The target is the bacteriophage T5 Orf172 DNA-binding domain-containing protein from Parabacteroides.

Target sequence: MRNMDEENYGIVYALTNPAMPGLVKIGMTSKLEIDQRKNQLYFGSSGVPLPFECVYACKVKDFEKTEKALHIAFAPHRINPNREFFKMEVERVIAILELLGPNNAIKEVEEDLEAGISDQERSARESMKKRAPFSFERMMIPVGAKLNYRDDDSIEIEVAEKNKVIYNGETMSLTAVTRLFKPYVVHPTPYWTYEGNKLSDLWEISLGECCSEE

Starting minibinder sequence: PSPLARHKRATIERLQRYMLEDELAIAQDMLAFLEVADLTPEQEARFRAKVDEIEAEFERRRRQ

A model of the two together, with the target as the first chain:
Amino acid sequence: MRNMDEENYGIVYALTNPAMPGLVKIGMTSKLEIDQRKNQLYFGSSGVPLPFECVYACKVKDFEKTEKALHIAFAPHRINPNREFFKMEVERVIAILELLGPNNAIKEVEEDLEAGISDQERSARESMKKRAPFSFERMMIPVGAKLNYRDDDSIEIEVAEKNKVIYNGETMSLTAVTRLFKPYVVHPTPYWTYEGNKLSDLWEISLGECCSEE
Amino acid sequence: PSPLARHKRATIERLQRYMLEDELAIAQDMLAFLEVADLTPEQEARFRAKVDEIEAEFERRRRQ
Repeated sequence: MRNMDEENYGIVYALTNPAMPGLVKIGMTSKLEIDQRKNQLYFGSSGVPLPFECVYACKVKDFEKTEKALHIAFAPHRINPNREFFKMEVERVIAILELLGPNNAIKEVEEDLEAGISDQERSARESMKKRAPFSFERMMIPVGAKLNYRDDDSIEIEVAEKNKVIYNGETMSLTAVTRLFKPYVVHPTPYWTYEGNKLSDLWEISLGECCSEE
Repeated sequence: PSPLARHKRATIERLQRYMLEDELAIAQDMLAFLEVADLTPEQEARFRAKVDEIEAEFERRRRQ
């Protein structure tokens, strides 16, 4: 048995959701709420399209006062004063929570958040996390670069912006230009090449690389 | 802007050149939290030690 007295503590937590990028939920709970078989944050609201993830949690005395102090300190980042969502980097929240005490509660909150979640729902959450906004810059393709159509190398477009191209003097999205040749295309990147490499391959590489600019 | 306001702005700009932006933001968050939180002596000691560490690194960078 551990030396900690869990009965005298509540939990303060920081959560993220890939359906709400850039937002951190900062909340609190008593131990009794975490012991529920289904988490209330996901199953208690039809407005939350994906399950939350815990980025940090800790057990603290006077957890209600601690949460209030966090909300006051982070008030400039609070997007709705009646809700517990803050537009800020999660690292700033973690830096404070780590110092509140040695009583890490991440596993307890993770178990509660995962309770009742299907493998399909977990997969959906992971798929959303992998989606990044399309950008030629992320693939290291500069403005002015030439792209060629996969099935006809004589068809050429020019990169105009982070996510736009020029074809026949008109600026349009990569999807829009691709639909001129494949009318129902959803994913345009398999159909264009840069210096002999498919954009879909370059995009997959950019998603898998650790980039210091990010 | 007043001479004092220009001096404060110039100081902040110099700090940002020598201090990582995330470290400055974290220090500001900790000071704001310390102002309003009812911390245990152990918690307060940890926060003050971390703020002192950040301030010492800032002063080290400023002298360069």

All structures and binding outcomes described here are computed predictions, with no experimental measurement behind them.

The first trial substitutes D to P at binder position 22, a loop residue with no steady target contact. Predicted binding improves, and this variant becomes the current lead. P22 makes no lasting contact either, but the binder shifts on the target. Proline restricts the backbone and may steady the loop leading into helix 2.

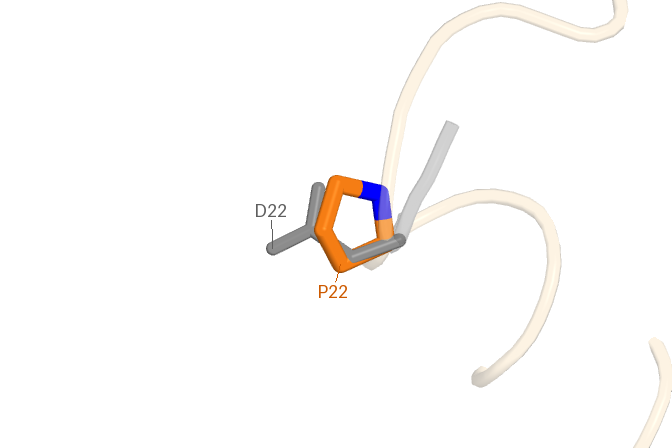
D to P at binder position 22, with the old side chain gray and the new one orange; target residues, blue in close-ups, are too distant to appear. These views use one predicted model apiece and draw its polar contacts as dashes; the discussion ignores those that don't recur across predictions.

Trial 2 combines Y to M at position 18, in helix 1, with E to L at position 44, in helix 3. Neither original residue engages the target. Relative to the current lead, the pair leaves the predicted association about the same and is not kept. The new side chains also stay off the target. As the binder shifts, its D29 and M30 gain contact with target I96 while its F47 loses it, among other exchanges that may cancel out.

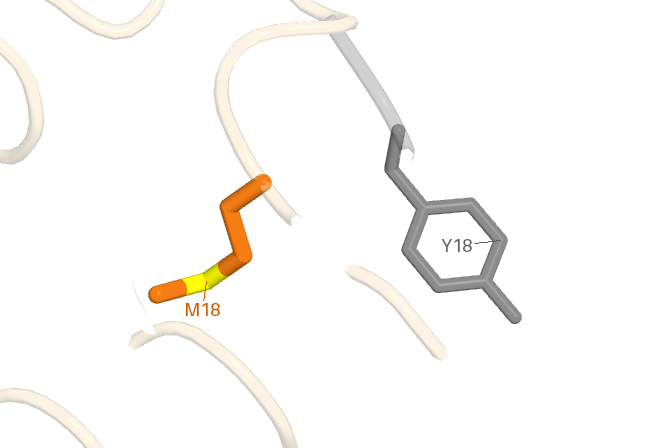
Y to M at binder position 18, with the old binder overlaid on the new pose.

Trial 3 makes two substitutions, D to E at position 29 and R to A at position 48. In helix 2, D29 rests against target F74 and R92 and forms a salt bridge with the latter; R48, in helix 3, has no steady target partner. For this variant, predicted binding deteriorates sharply. E29 keeps the salt bridge, touches target A73 and F74, and hydrogen bonds to target H77 in a shifted pose. This trial alone cannot divide the cost between the substitutions.

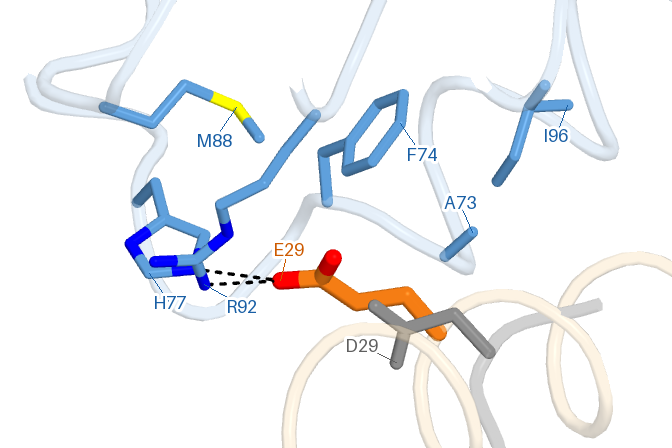
D to E at binder position 29, overlaid near target A73, F74, H77 and R92.

Trial 4 tests D to E at position 29 alone, again replacing the partner of target F74 and R92. When it is introduced into the current lead, modelled binding is weakened. E29 retains F74 and the salt bridge and reaches target H77, but the binder moves and its Q43 stops packing against target L100. The extra methylene probably spoils the spacing despite preserving the charge. The larger loss in trial 3 suggests that removing R48 carries its own cost.

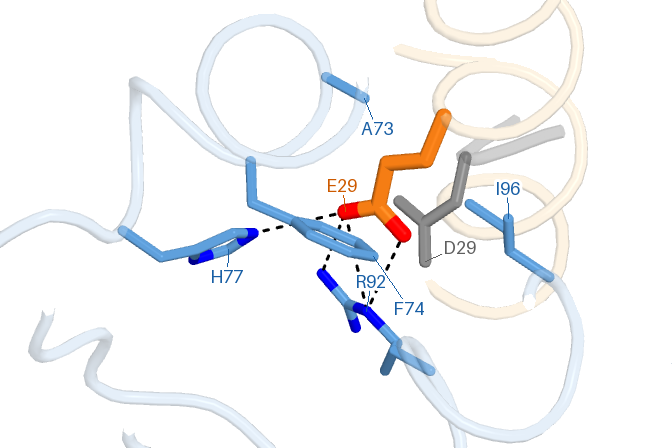
D to E at binder position 29, beside target F74, H77, R92 and I96.

Trial 5 changes A to E at position 25, where helix 2 touches target R92. With this substitution, predicted affinity stays about where it was, and the current lead stands. E25 adds a salt bridge to R92 but also approaches the negatively charged target E89, so repulsion may offset the attraction.

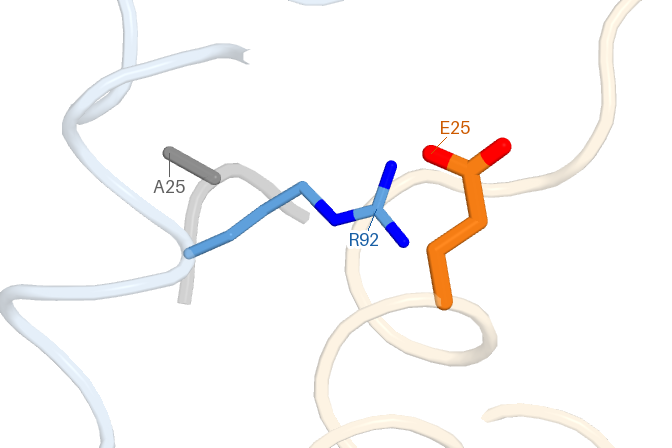
A to E at binder position 25, overlaid beside target R92.

Trial 6 pairs Q to R at position 16, in helix 1, with E to L at position 44. Neither old residue holds a target contact. Computed binding improves, and both substitutions enter the current lead. R16 and L44 remain outside the interface, but the binder resettles: its D29 and M30 reach target I96, its I26 and M30 leave target R92 and A95 respectively, and its R46 moves a hydrogen bond from the backbone of target L99 to that of E98. The benefit seems indirect, and this comparison credits only the pair.

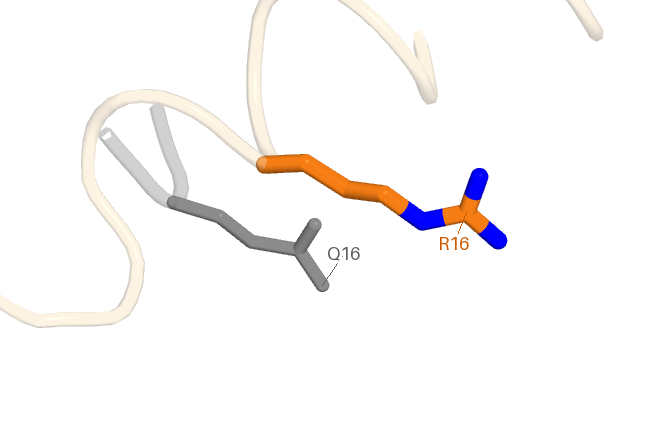
Q to R at binder position 16, with the old binder overlaid on the new pose.

Trial 7 substitutes F to D at position 47, where helix 3 lies against target L99 and L100. Relative to the current lead, this greatly weakens the predicted association. The binder can no longer be placed reliably, probably because a short, charged side chain is costly to bury against leucines and cannot cover them as the ring does.

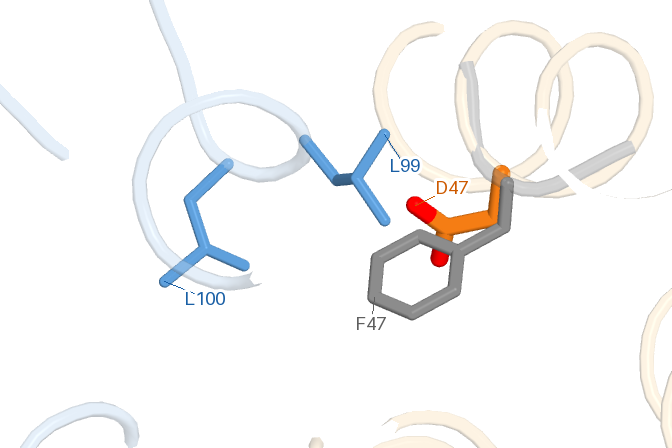
F to D at binder position 47, overlaid on the earlier pose near target L99 and L100.

Trial 8 changes F to D at position 33. This helix 2 ring sits among target A69, L70, A73, I96 and L100. For the aspartate variant, binding is expected to deteriorate severely. No dependable bound arrangement emerges. The pocket is nonpolar, so a carboxylate would likely shed its water without finding a partner.

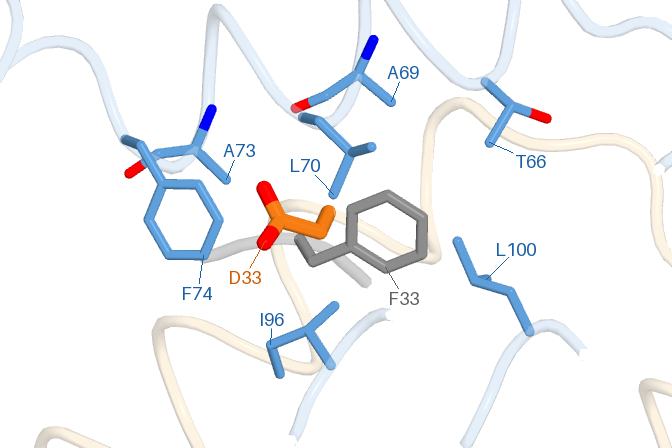
F to D at binder position 33, overlaid on the earlier pose among target A69, L70, A73, I96 and L100.

Trial 9 tries F to Q at position 33, replacing the same pocket-filling ring. When glutamine is introduced, predicted binding is greatly weakened. Again the binder's placement is uncertain. Glutamine is neutral, which suggests that polarity and lost ring packing are damaging even without a charge.

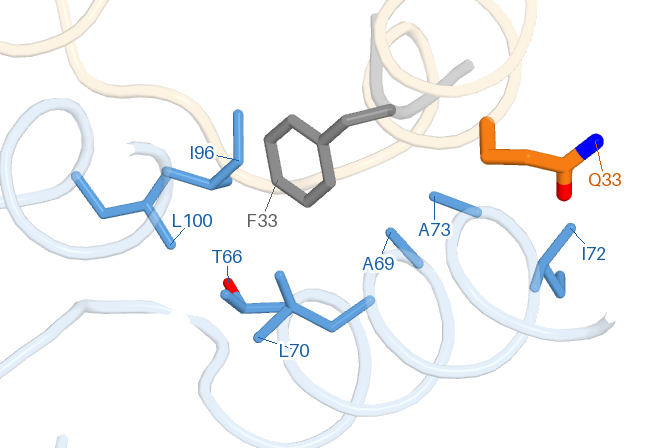
F to Q at binder position 33, overlaid on the earlier pose near target A69, L70, A73 and I96.

Trial 10 changes L to E at position 44, restoring the starting residue at a site without steady target contact. With this reversal, computed affinity falls. E44 stays off the target, yet the contact changes of trial 6 are undone, including the packing of binder D29 and M30 against target I96. L44 therefore appears to help indirectly when R16 is present, although it brings no clear gain alongside M18 in trial 2.

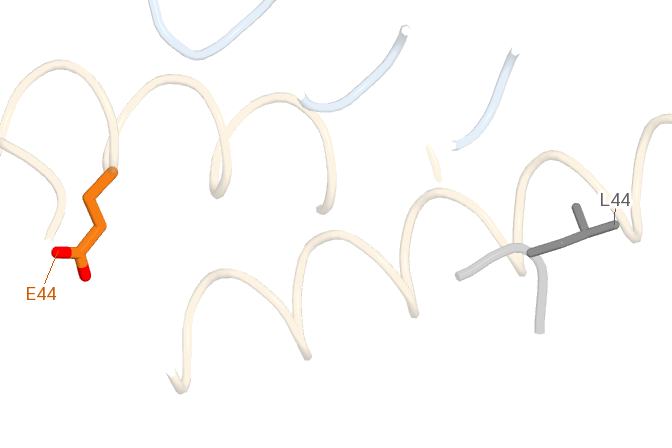
L to E at binder position 44, with the old binder overlaid on the new pose.

Trial 11 substitutes D to S at position 29, which now touches target F74 and I96 and pairs with target R92. Predicted binding worsens. S29 keeps only the I96 contact. Taken with the glutamate result, this suggests that the site favors both a negative charge and the short reach of aspartate.

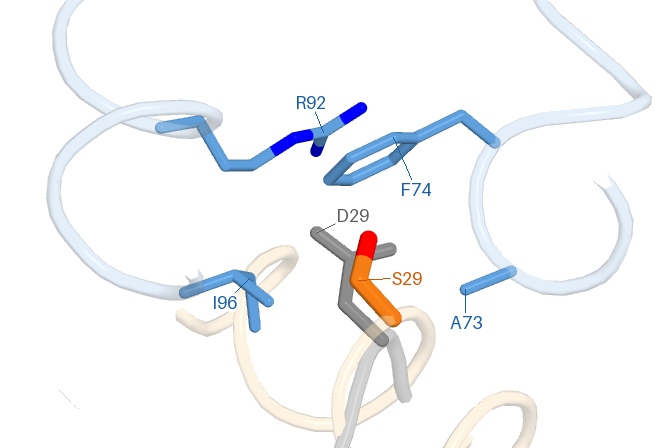
D to S at binder position 29, beside target A73, F74, R92 and I96.

Trial 12 changes F to W at position 33, in the pocket lined by target A69, L70, A73, I96 and L100. Relative to the current lead, tryptophan greatly weakens the modelled association. W33 keeps those neighbors and adds target T66, but binder F47 loses target L100. The larger ring may crowd the pocket and disturb adjacent packing, so touching more residues need not mean a better fit.

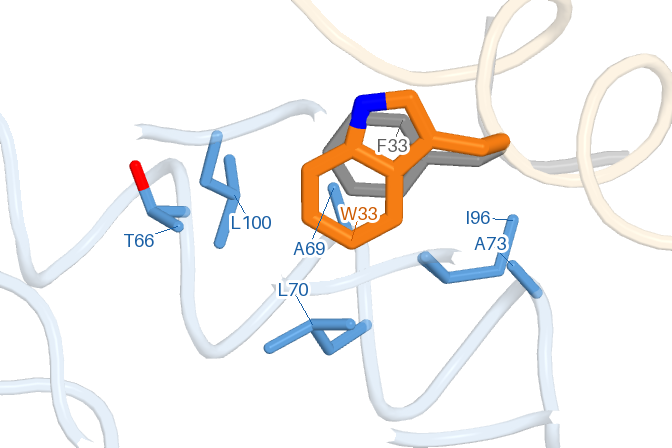
F to W at binder position 33, among target T66, A69, L70, A73, I96 and L100.

Trial 13 tests F to I at position 47, replacing the ring that covers target L99 and L100. For this variant, predicted binding deteriorates. I47 reaches only L99. Staying hydrophobic probably explains why it costs less than aspartate, but it seems too short to span both leucines.

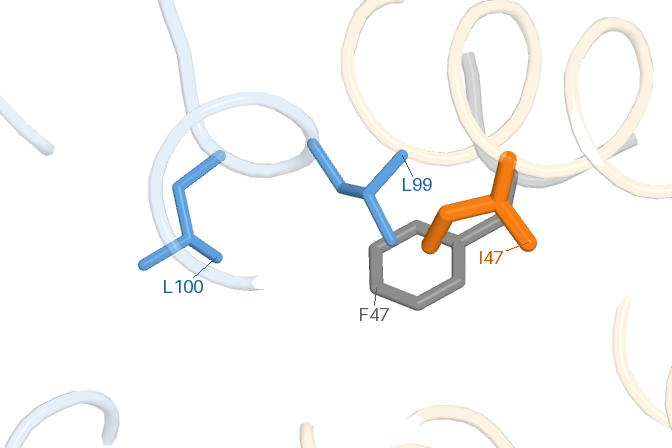
F to I at binder position 47, beside target L99 and L100.

Trial 14 combines F to R at position 33 with T to K at position 40. F33 occupies the nonpolar pocket, while T40 lies in a loop with no lasting target contact. When both are introduced, computed binding is severely weakened. The prediction gives no trustworthy pose. Charge in the pocket is the likelier cause, though the lysine's effect is not separated.

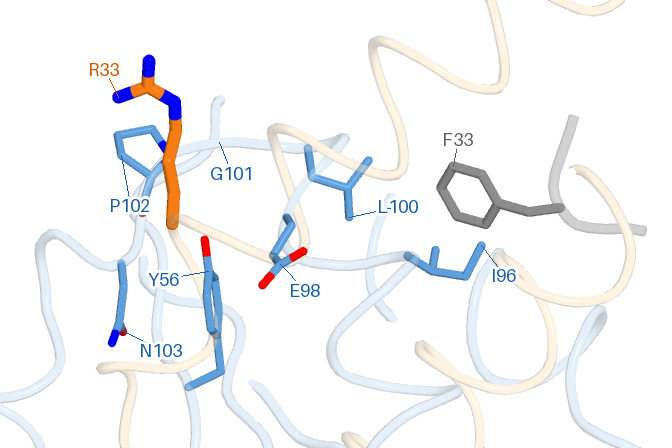
F to R at binder position 33, overlaid on the earlier pose, with target I96, E98, L100 and P102.

Trial 15 substitutes F to I at position 33, whose ring contacts target A69, L70, A73, I96 and L100. With isoleucine, predicted affinity falls. I33 retains only A69 and I96, and binder M30 loses target I96. Binder D38 gains a salt bridge to target K65 but also nears target D62. Isoleucine probably suits the pocket's chemistry while leaving it underfilled.

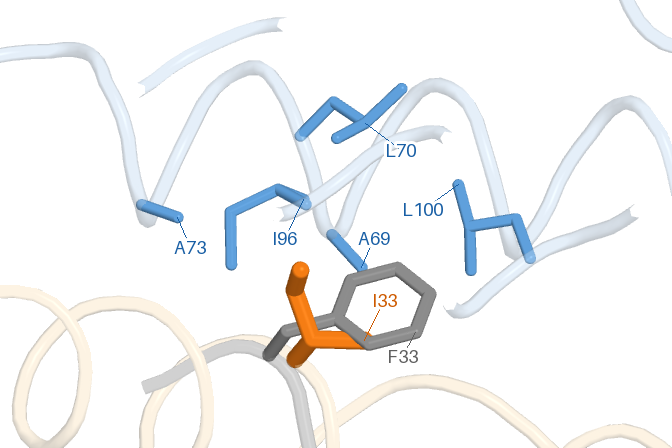
F to I at binder position 33, overlaid among target A69, L70, A73, I96 and L100.

Trial 16 makes F to R at position 33 alone, removing the ring from that same pocket. Modelled binding worsens greatly. The binder adopts a different pose, with R33 against target A69 and I72. Arginine is thus enough for a large loss without K40, presumably because its charged tip resists burial.

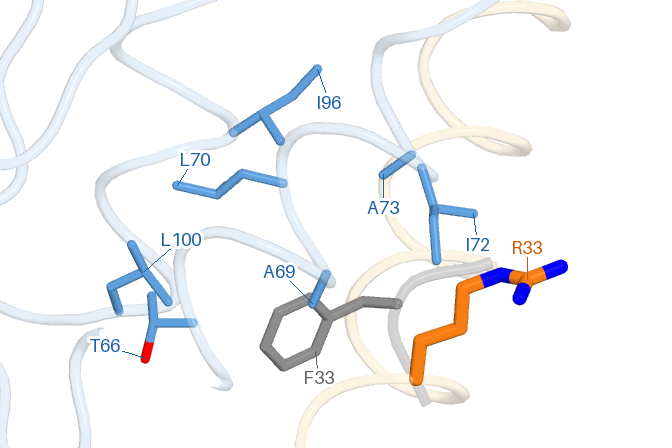
F to R at binder position 33, near target A69, L70, I72 and A73.

Trial 17 changes K to Y at position 50, where helix 3 leans on target L99. Relative to the current lead, tyrosine sharply weakens the predicted association. Y50 still touches L99, while binder D29 loses target I96. These modest contact changes do not explain so large a loss.

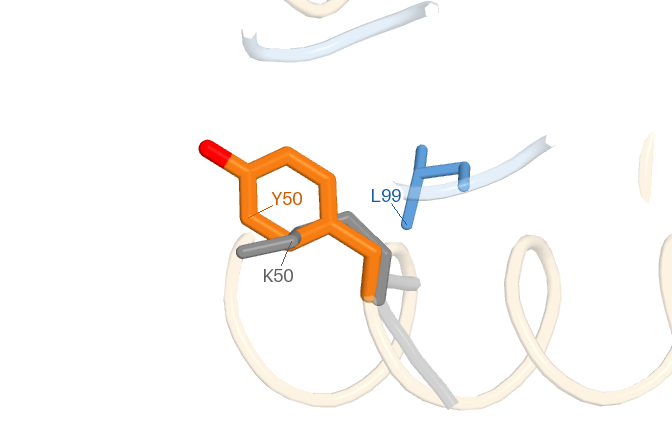
K to Y at binder position 50, beside target L99.

Trial 18 substitutes L to F at position 24, a loop residue just before helix 2 with no steady target partner. For this variant, predicted binding improves, and the substitution is kept. F24 forms no persistent target contact either, so the contacts do not account for the gain; altered packing within the binder is one possibility.

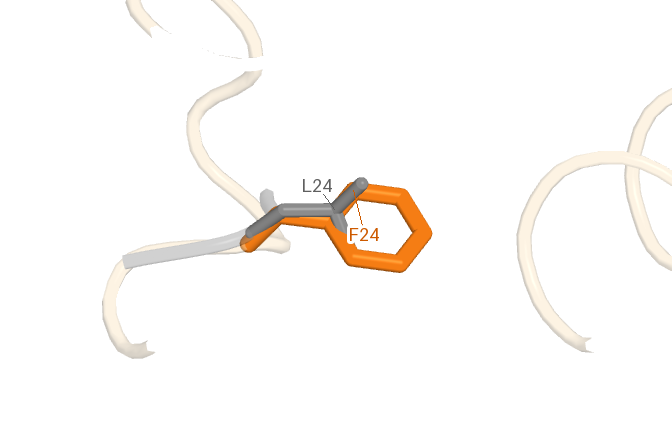
L to F at binder position 24, with no target residue near enough to draw.

The best design overall carries Q to R at position 16, D to P at position 22, L to F at position 24 and E to L at position 44. It is predicted to bind far better than the start, with a confidently modelled interface.

Final sequence: PSPLARHKRATIERLRRYMLEPEFAIAQDMLAFLEVADLTPEQLARFRAKVDEIEAEFERRRRQ

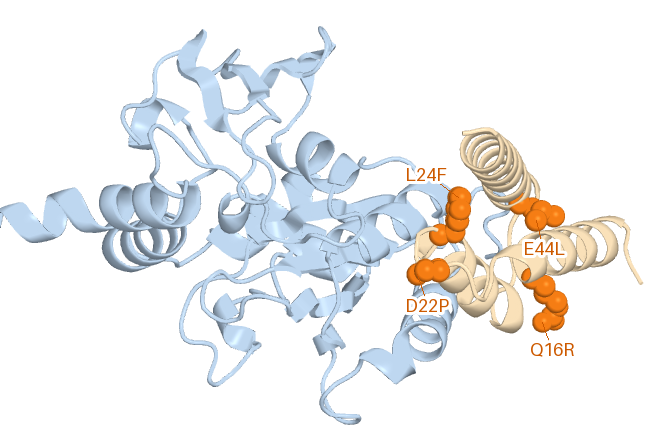
The final complex, with the target pale blue, the binder pale orange and the side chains that differ from the start as orange spheres.

The predictions favor a binder that lays helices 2 and 3 across the target's hydrophobic helical surface. Binder F33 is central, resting against target A69, L70, A73 and L100 in the final model, and the smaller, larger, polar and charged replacements tried all fare worse. Position 47 also favors phenylalanine, which spans target L99 and L100. Position 29 favors aspartate over glutamate or serine, pairing with target R92 beside F74 and I96, and position 50 favors lysine over tyrosine next to target L99. Binder I26, M30, A32, V36, Q43 and R46 complete the interface, though their preferences are untested.

The computed gains come from substitutions outside direct contact, which may adjust how the helices are presented. The predictions therefore favor preserving the central side chains and exploring the loops and helix positions around them, while avoiding charge on the hydrophobic patch, extra bulk in the pocket and a longer acid facing target R92.